# Mutating a nanobody against an NTF2 family protein

The target is a nuclear transport factor 2 (NTF2) family protein from Acidobacteriota.

Target sequence: MSESDNTKVVESIFANFGRGDVPGVLAALAEDVEWLIPGPSIIPYAGLRRGHEEVAQFFMALGGAVEFEQFEPREFVAQGDTIIVLGFERGRVRATEKVFDNPWAMRFQLRRRRVVSFRSYEDTAAVAAAFSPQ

Starting nanobody, numbered sequentially along the chain: QVQLQESGGGLVQPGGSLRLSCAASGDVSSINSVGWYRQSPGKQRELVATISRSGSTLHVYSVKGRFTISRENAKNAWYLQMNSLKPEDTGVYYCHAIRSLLTESWGQGTQVTVSS

Here is the predicted structure of the unmutated complex.
């Protein structure tokens, strides 16, 4: 039951993100969600966030910083309450106009059909370089 | 294609109010969300507020309680009501529409200056 249901929840997150529906993404998250985007502070949306309000601020920071040219969830792997999604993105940093290619893996942990923990694993060096004016 | 036109910017004293308007034309029915961004000289453009197709709104911490995004479906228009304005609110304000993550449109921007 839980792996198929959990996969559908994560698929809905990507579908809602893909249409720009941040409230739809938040609806799939637990109220006490932990949400981690790795990277140095030059990446304005990196860091650990807790709860819906802070995750909403992440999405607002991301939208203000990056214009996506590609965003592709590619492979879903489910084990118990954990979903790993392998994918790719190409983004253009609005402030520098530099482009980054960022292969990623995103780990979702679910409880009662809500995401309680999210962490991205990605090429933070490529992303950070695109944010650098140099 | 979606075209966006902002209006309502200007010079205002601290503590004052302004209402920004964004009118959309073209393929308006395809818009999934509208946001207001602002950009101060030498800074990155930041999202200030967004409203979804369902009417749900989000505001950044720095404007929460002071700014309110809204929409008027009959006119294909969105608004940013800005109250209790502060000098740090100064910048160019842009209307932004998303049809999908890869399909966005921007207005030309309207200047807001908060100065005594």
């Amino acid at each position: 039951m839980s792996e198929s249901d959990n996969t559908k929840v994560v698929e809905s997150i990507f579908a809602n993100f893909g249409r720009g529906d941040v409230p739809g993404v938040l609806a799939a998250l637990a109220e006490d969600v932990e949400w981690l985007i790795p990277g140095p502070s030059i990446i304005p949306y990196a860091g650990l966030r807790r709860g819906h309000e802070e995750v909403a601020q992440f999405f607002m920071a991301l939208g203000g910083a990056v214009e996506f040219e590609q965003f592709e969830p590619r492979e879903f792997v489910a084990q118990g309450d954990t979903i790993i999604v392998l994918g790719f993105e190409r983004g253009r940093v609005r402030a520098t106009e530099k482009v980054f290619d960022n292969p990623w893996a995103m780990r979702f942990q679910l409880r009662r059909r809500r995401v309680v923990s999210f962490r991205s694993y990605e090429d933070t060096a490529a992303v950070a370089a695109a944010f650098s004016p140099q | 294609q979606v075209q966006l036109q902002e209006s309502g910017g200007g010079l205002v004293q601290p503590g004052g109010s302004l209402r920004l308007s964004c009118a959309a034309s073209g393929d308006v029915s395809s818009i999934n969300s509208v946001g207001w961004y602002r950009q101060s000289p030498g800074k990155q453009r930041e999202l200030v507020a967004t409203i979804s197709r369902s009417g749900s709104t989000l505001h950044v911490y720095s404007v929460k309680g002071r700014f309110t995004i809204s929409r008027e479906n009959a006119k294909n228009a969105w608004y940013l009501q800005m109250n209790s304005l502060k000098p740090e609110d100064t910048g160019v304000y842009y209307c932004h529409a998303i049809r999908s993550l890869l399909t966005e449109s921007w207005g030309q921007g309207t200047q807001v200056t908060v100065s005594s």

All structures and binding effects here are computed predictions, untested by experiment.

## 1. How does His59 to Pro affect binding?

Predicted binding falls sharply relative to the parent sequence, the best design so far. The nanobody's His59, in CDR2, only grazes target Met60, yet the mutant has no reliable pose. Proline restricts the backbone and removes its NH, which may distort this segment.

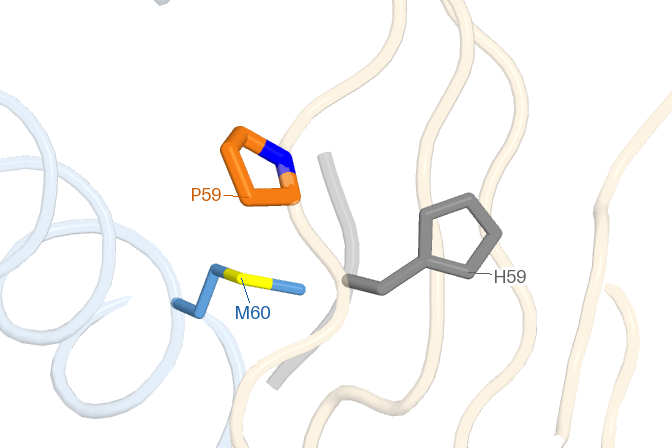
His59 to Pro overlaid on the parent pose near target Met60, with the old side chain gray, the new one orange and target residues blue. The close-ups each come from a single predicted structure, whose polar contacts are dashed; a bond that most other predictions lack is treated as absent in the text.

## 2. Does Leu101 to Arg with Leu102 to Phe make a better binder?

No, it is predicted to be much worse, with no dependable pose. In the parent's CDR3, Leu101 rests against target Phe17, Gly18, Phe68 and Phe71, while Leu102 lies along the strand from Phe68 to Gln70. A charge among those aromatic rings is a plausible problem, though either mutation could be responsible.

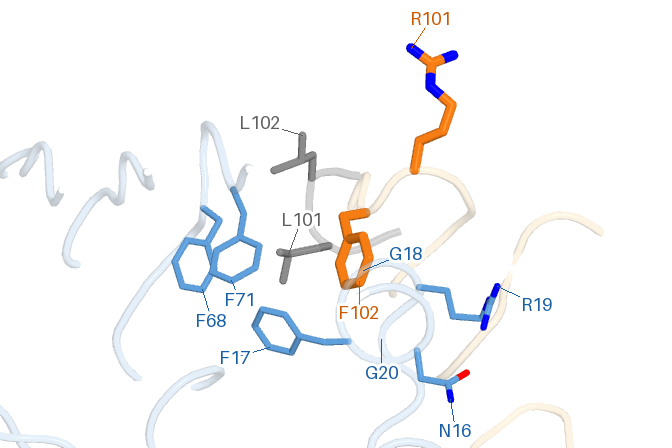
Leu101 to Arg and Leu102 to Phe on the parent pose, near target Phe17, Phe68 and Phe71.

## 3. True or false: Ser33 to Asp with Leu102 to Ile changes binding very little?

False; modeled binding deteriorates badly and the pose becomes uncertain. Ser33, in CDR1, barely reaches target Gly20. Adding a charge there or changing the branching at 102 might disturb the fit, but this design cannot separate the two.

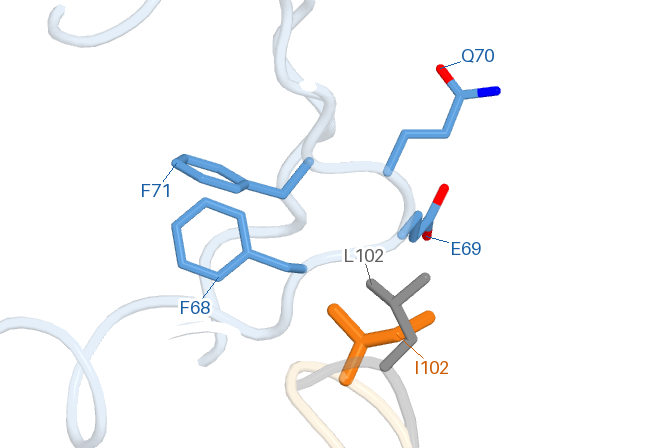
Leu102 to Ile on the parent pose, beside target Phe68 through Phe71.

## 4. Should Asn32 to Tyr go into affinity maturation?

No; it is predicted to undermine binding severely. Asn32, in CDR1, sits against target Arg19, and the mutant cannot be placed with confidence. The larger ring may not fit there.

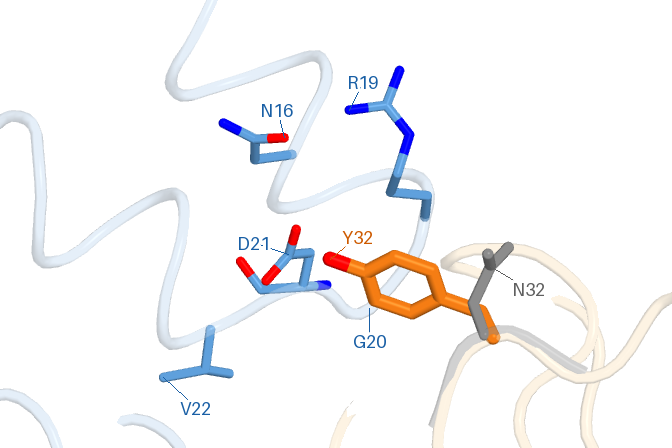
Asn32 to Tyr on the parent pose, near target Arg19 and Gly20.

## 5. Should we expect Ser56 to Met to boost binding?

No, expect a decline. This CDR2 position meets target Pro23 with either side chain, so the longer methionine finds no new partner. Framework Trp106 also loses contact with target Arg94, although these changes do not clearly explain the result.

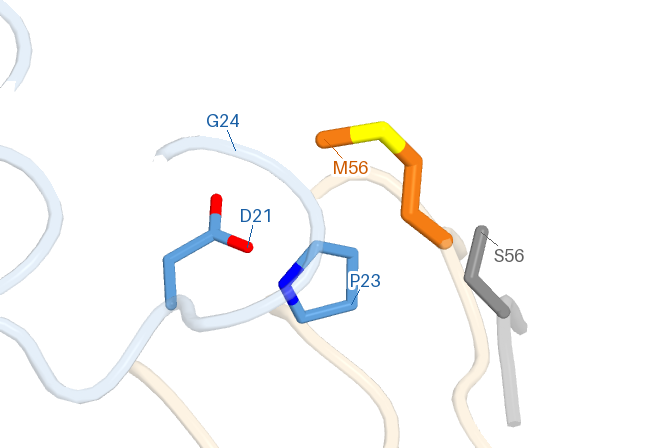
Ser56 to Met beside target Pro23.

## 6. What do Leu58 to Thr and Leu101 to Trp do to binding?

They weaken it greatly in the model, leaving no trustworthy pose. Leu58, in CDR2, covers target Val22, Pro23, Ala56 and Met60, a nonpolar patch that threonine would probably fill poorly. Tryptophan may also crowd the site at 101.

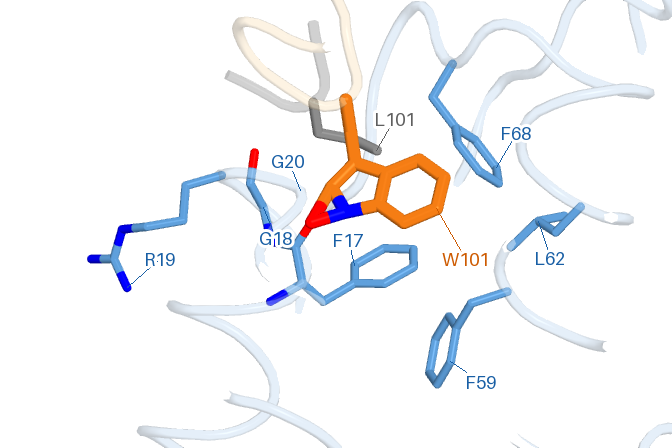
Leu101 to Trp near target Phe17, Phe59, Leu62 and Phe68.

## 7. Is the Ser56 to Gly design the better binder?

No, it is predicted to be comparable, and the parent sequence stays. Glycine gives up most of the contact with target Pro23, suggesting that serine contributes little there.

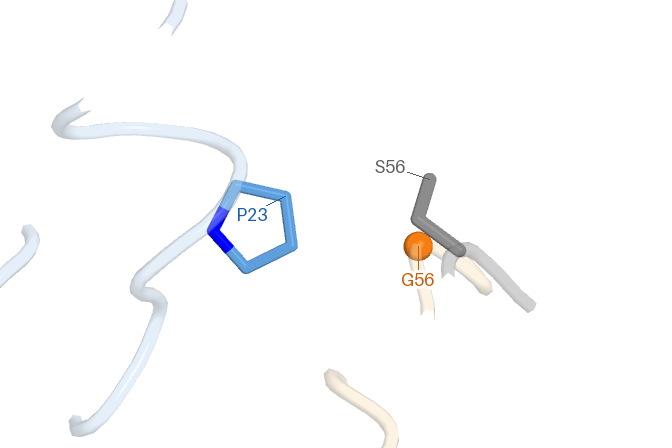
Ser56 to Gly beside target Pro23.

## 8. True or false: Leu102 to Thr leaves binding much as it is?

True, according to the model, so Leu102 stays. Threonine keeps the contacts with target Phe68, Glu69 and Gln70, a partly polar stretch that apparently does not need a large hydrophobic partner. Since threonine branches like isoleucine, suspicion in design 3 shifts toward Asp33.

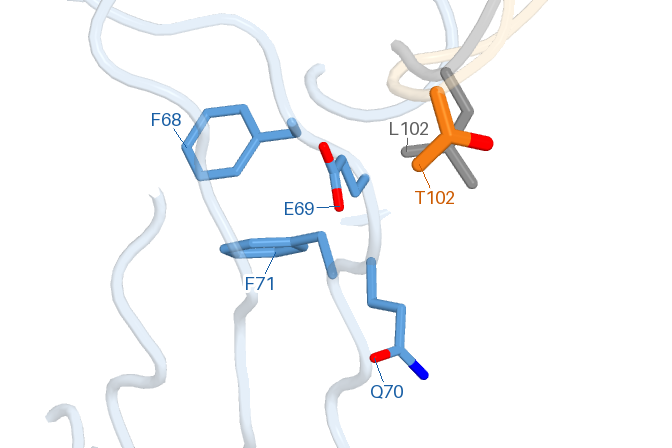
Leu102 to Thr along target Phe68 through Phe71.

## 9. Does Ile98 to Arg belong in affinity maturation?

Yes; predicted binding improves, and this becomes the parent sequence. The CDR3 residue trades contact with target Gly20 for a place near target Arg94, a like charge that would normally repel it. Elsewhere, the nanobody's Asn32 gains a hydrogen bond to the target's Arg19 backbone, while Tyr37 and Trp106 lose packing against target Gly63 and Arg94, respectively. The benefit may therefore be indirect.

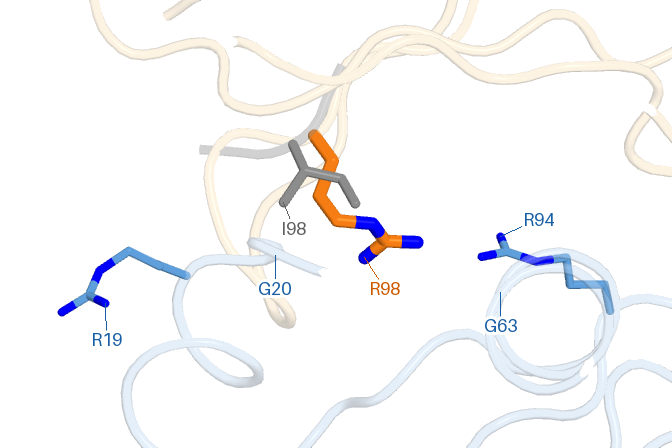
Ile98 to Arg with target Arg19, Gly20, Gly63 and Arg94.

## 10. Are Ser54 to Asp and Ser100 to Arg likely to boost binding?

No, expect a steep decline and an unreliable pose. Ser54, in CDR2, has no consistent target contact, and Ser100, in CDR3, only brushes target Gly18 and Arg19. Arginine could crowd or repel Arg19, though Asp54 may also contribute.

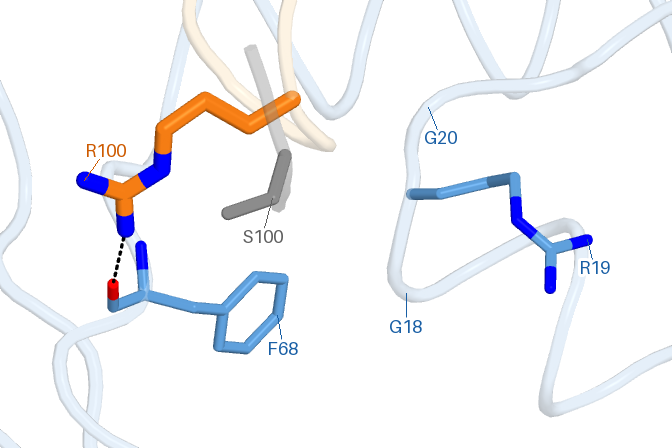
Ser100 to Arg near target Gly18 and Arg19.

## 11. How does binding respond to Ser56 to Phe with Leu101 to Ile?

It improves in the model, and both mutations join the parent sequence. Phe56 keeps target Pro23 and also reaches Leu26, which methionine did not. Ile101 loses target Phe68 but retains Phe17, Gly18 and Phe71, along with leucine's backbone-to-backbone hydrogen bond to Gly18. The ring's wider nonpolar contact is an appealing explanation, but neither mutation is tested alone.

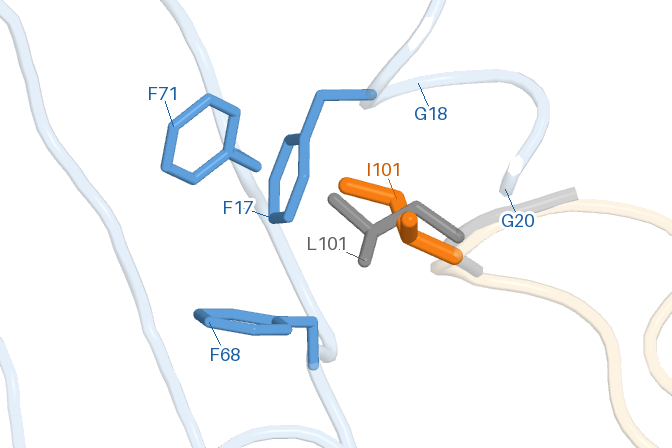
Leu101 to Ile among target Phe17, Gly18, Phe68 and Phe71.

## 12. Does Asn32 to Asp with Glu104 to Gln give a stronger binder?

No, it is predicted to be far weaker, without a credible pose. In the parent, Asn32 hydrogen-bonds to the target's Arg19 backbone, and CDR3's Glu104 forms a salt bridge with target Arg94. Aspartate lacks asparagine's hydrogen-bond donor, and glutamine cannot form a salt bridge. Either loss could outweigh any relief from removing a negative charge near target Glu67.

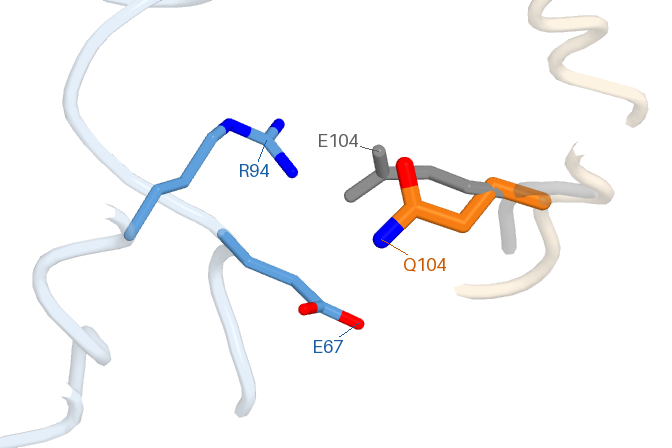
Glu104 to Gln on the parent pose, with target Glu67 and Arg94.

## 13. True or false: Phe56 to Lys with Leu102 to Tyr makes little difference?

False; predicted binding deteriorates. Lys56 still meets target Pro23 but loses Leu26. Tyr102 keeps leucine's strand contacts and adds a hydrogen bond to the target's Phe71 backbone. The lost nonpolar contact may matter more than the new bond, though the pairing leaves that open.

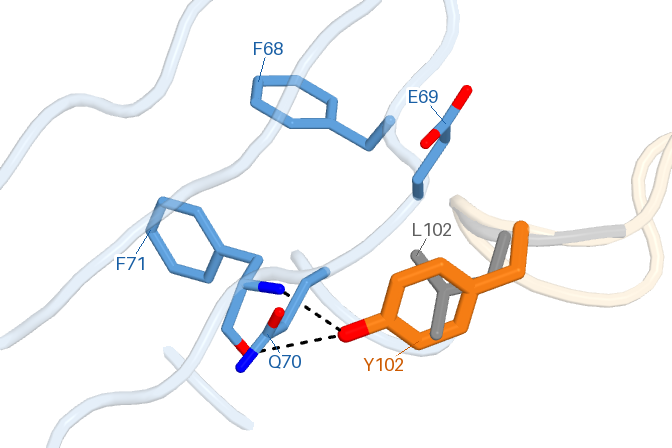
Leu102 to Tyr along target Phe68 through Phe71.

## 14. Should Leu58 to Ile and Arg99 to Tyr go into affinity maturation?

Yes; they bring a large predicted gain and enter the parent sequence. Ile58 contacts target Ala56 and Met60, just as Leu58 does in the preceding parent, and CDR3's residue 99 only skims target Arg19 before and after. The nanobody's Thr50 newly meets Met60. Better packing there or less positive charge near Arg19 could help, but such modest contact changes do not account for the size of the gain.

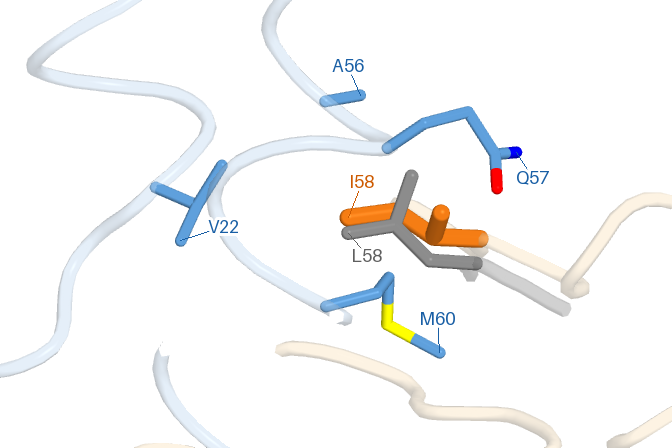
Leu58 to Ile near target Val22, Ala56 and Met60.

## 15. Should we expect a boost from Ser100 to Leu?

No, expect a large drop, so Ser100 stays. Leucine presses against target Arg19, where serine only lightly touches Gly18 and Arg19. Together with design 10, this suggests that the position tolerates bulk poorly.

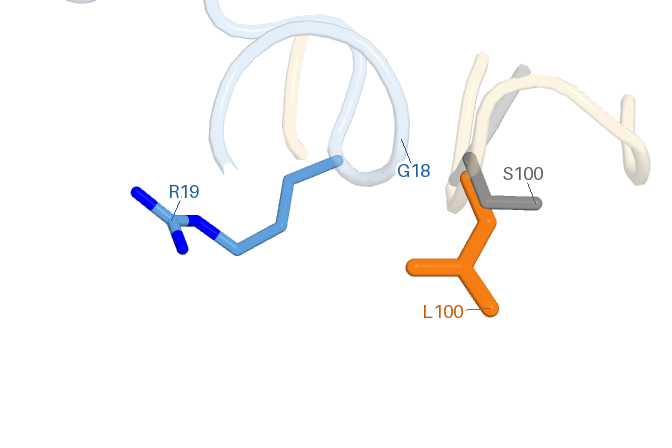
Ser100 to Leu beside target Gly18 and Arg19.

## What this target wants

Design 14 is the best overall, with a confidently modeled interface and far better predicted binding than the start. It carries Ser56 to Phe, Leu58 to Ile, Ile98 to Arg, Arg99 to Tyr and Leu101 to Ile.

Final sequence: QVQLQESGGGLVQPGGSLRLSCAASGDVSSINSVGWYRQSPGKQRELVATISRSGFTIHVYSVKGRFTISRENAKNAWYLQMNSLKPEDTGVYYCHARYSILTESWGQGTQVTVSS

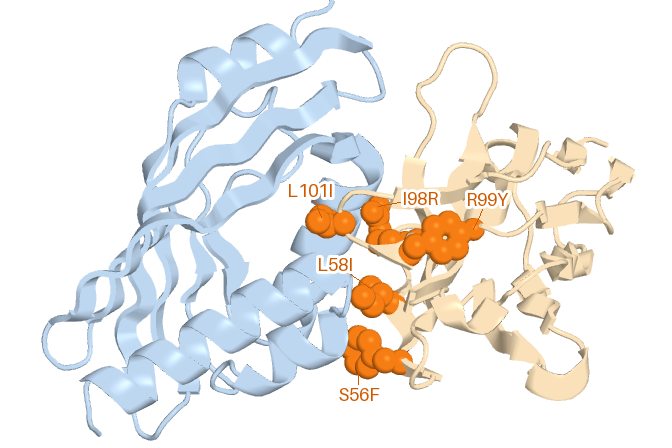
The final complex, with the target pale blue, the nanobody pale orange and mutated side chains as orange spheres.

The predictions favor nonpolar cover for the target's helices. The nanobody's Phe56 spans Pro23 and Leu26, while its Leu47, Thr50, Ile58 and Val60 gather around Met60. Position 101 suits a medium aliphatic side chain against target Phe17 and Phe68, with its backbone bonded to Gly18. Position 102 is more permissive, accepting leucine or threonine.

Among polar contacts, the favored design keeps Asn32 bonded to the target's Arg19 backbone and Glu104 paired with Arg94. Its framework Tyr37 bonds to the target's Gly63 backbone and Lys64 pairs with Glu53, though neither is varied here. Arg98 is preferred over isoleucine despite the nearby positive charge.

The predictions argue against proline at 59, methionine at 56, and bulk at 32 or 100. On the weaker evidence of paired mutations, they also discourage charged or oversized residues at 101 and polar replacements for Phe56 or Ile58.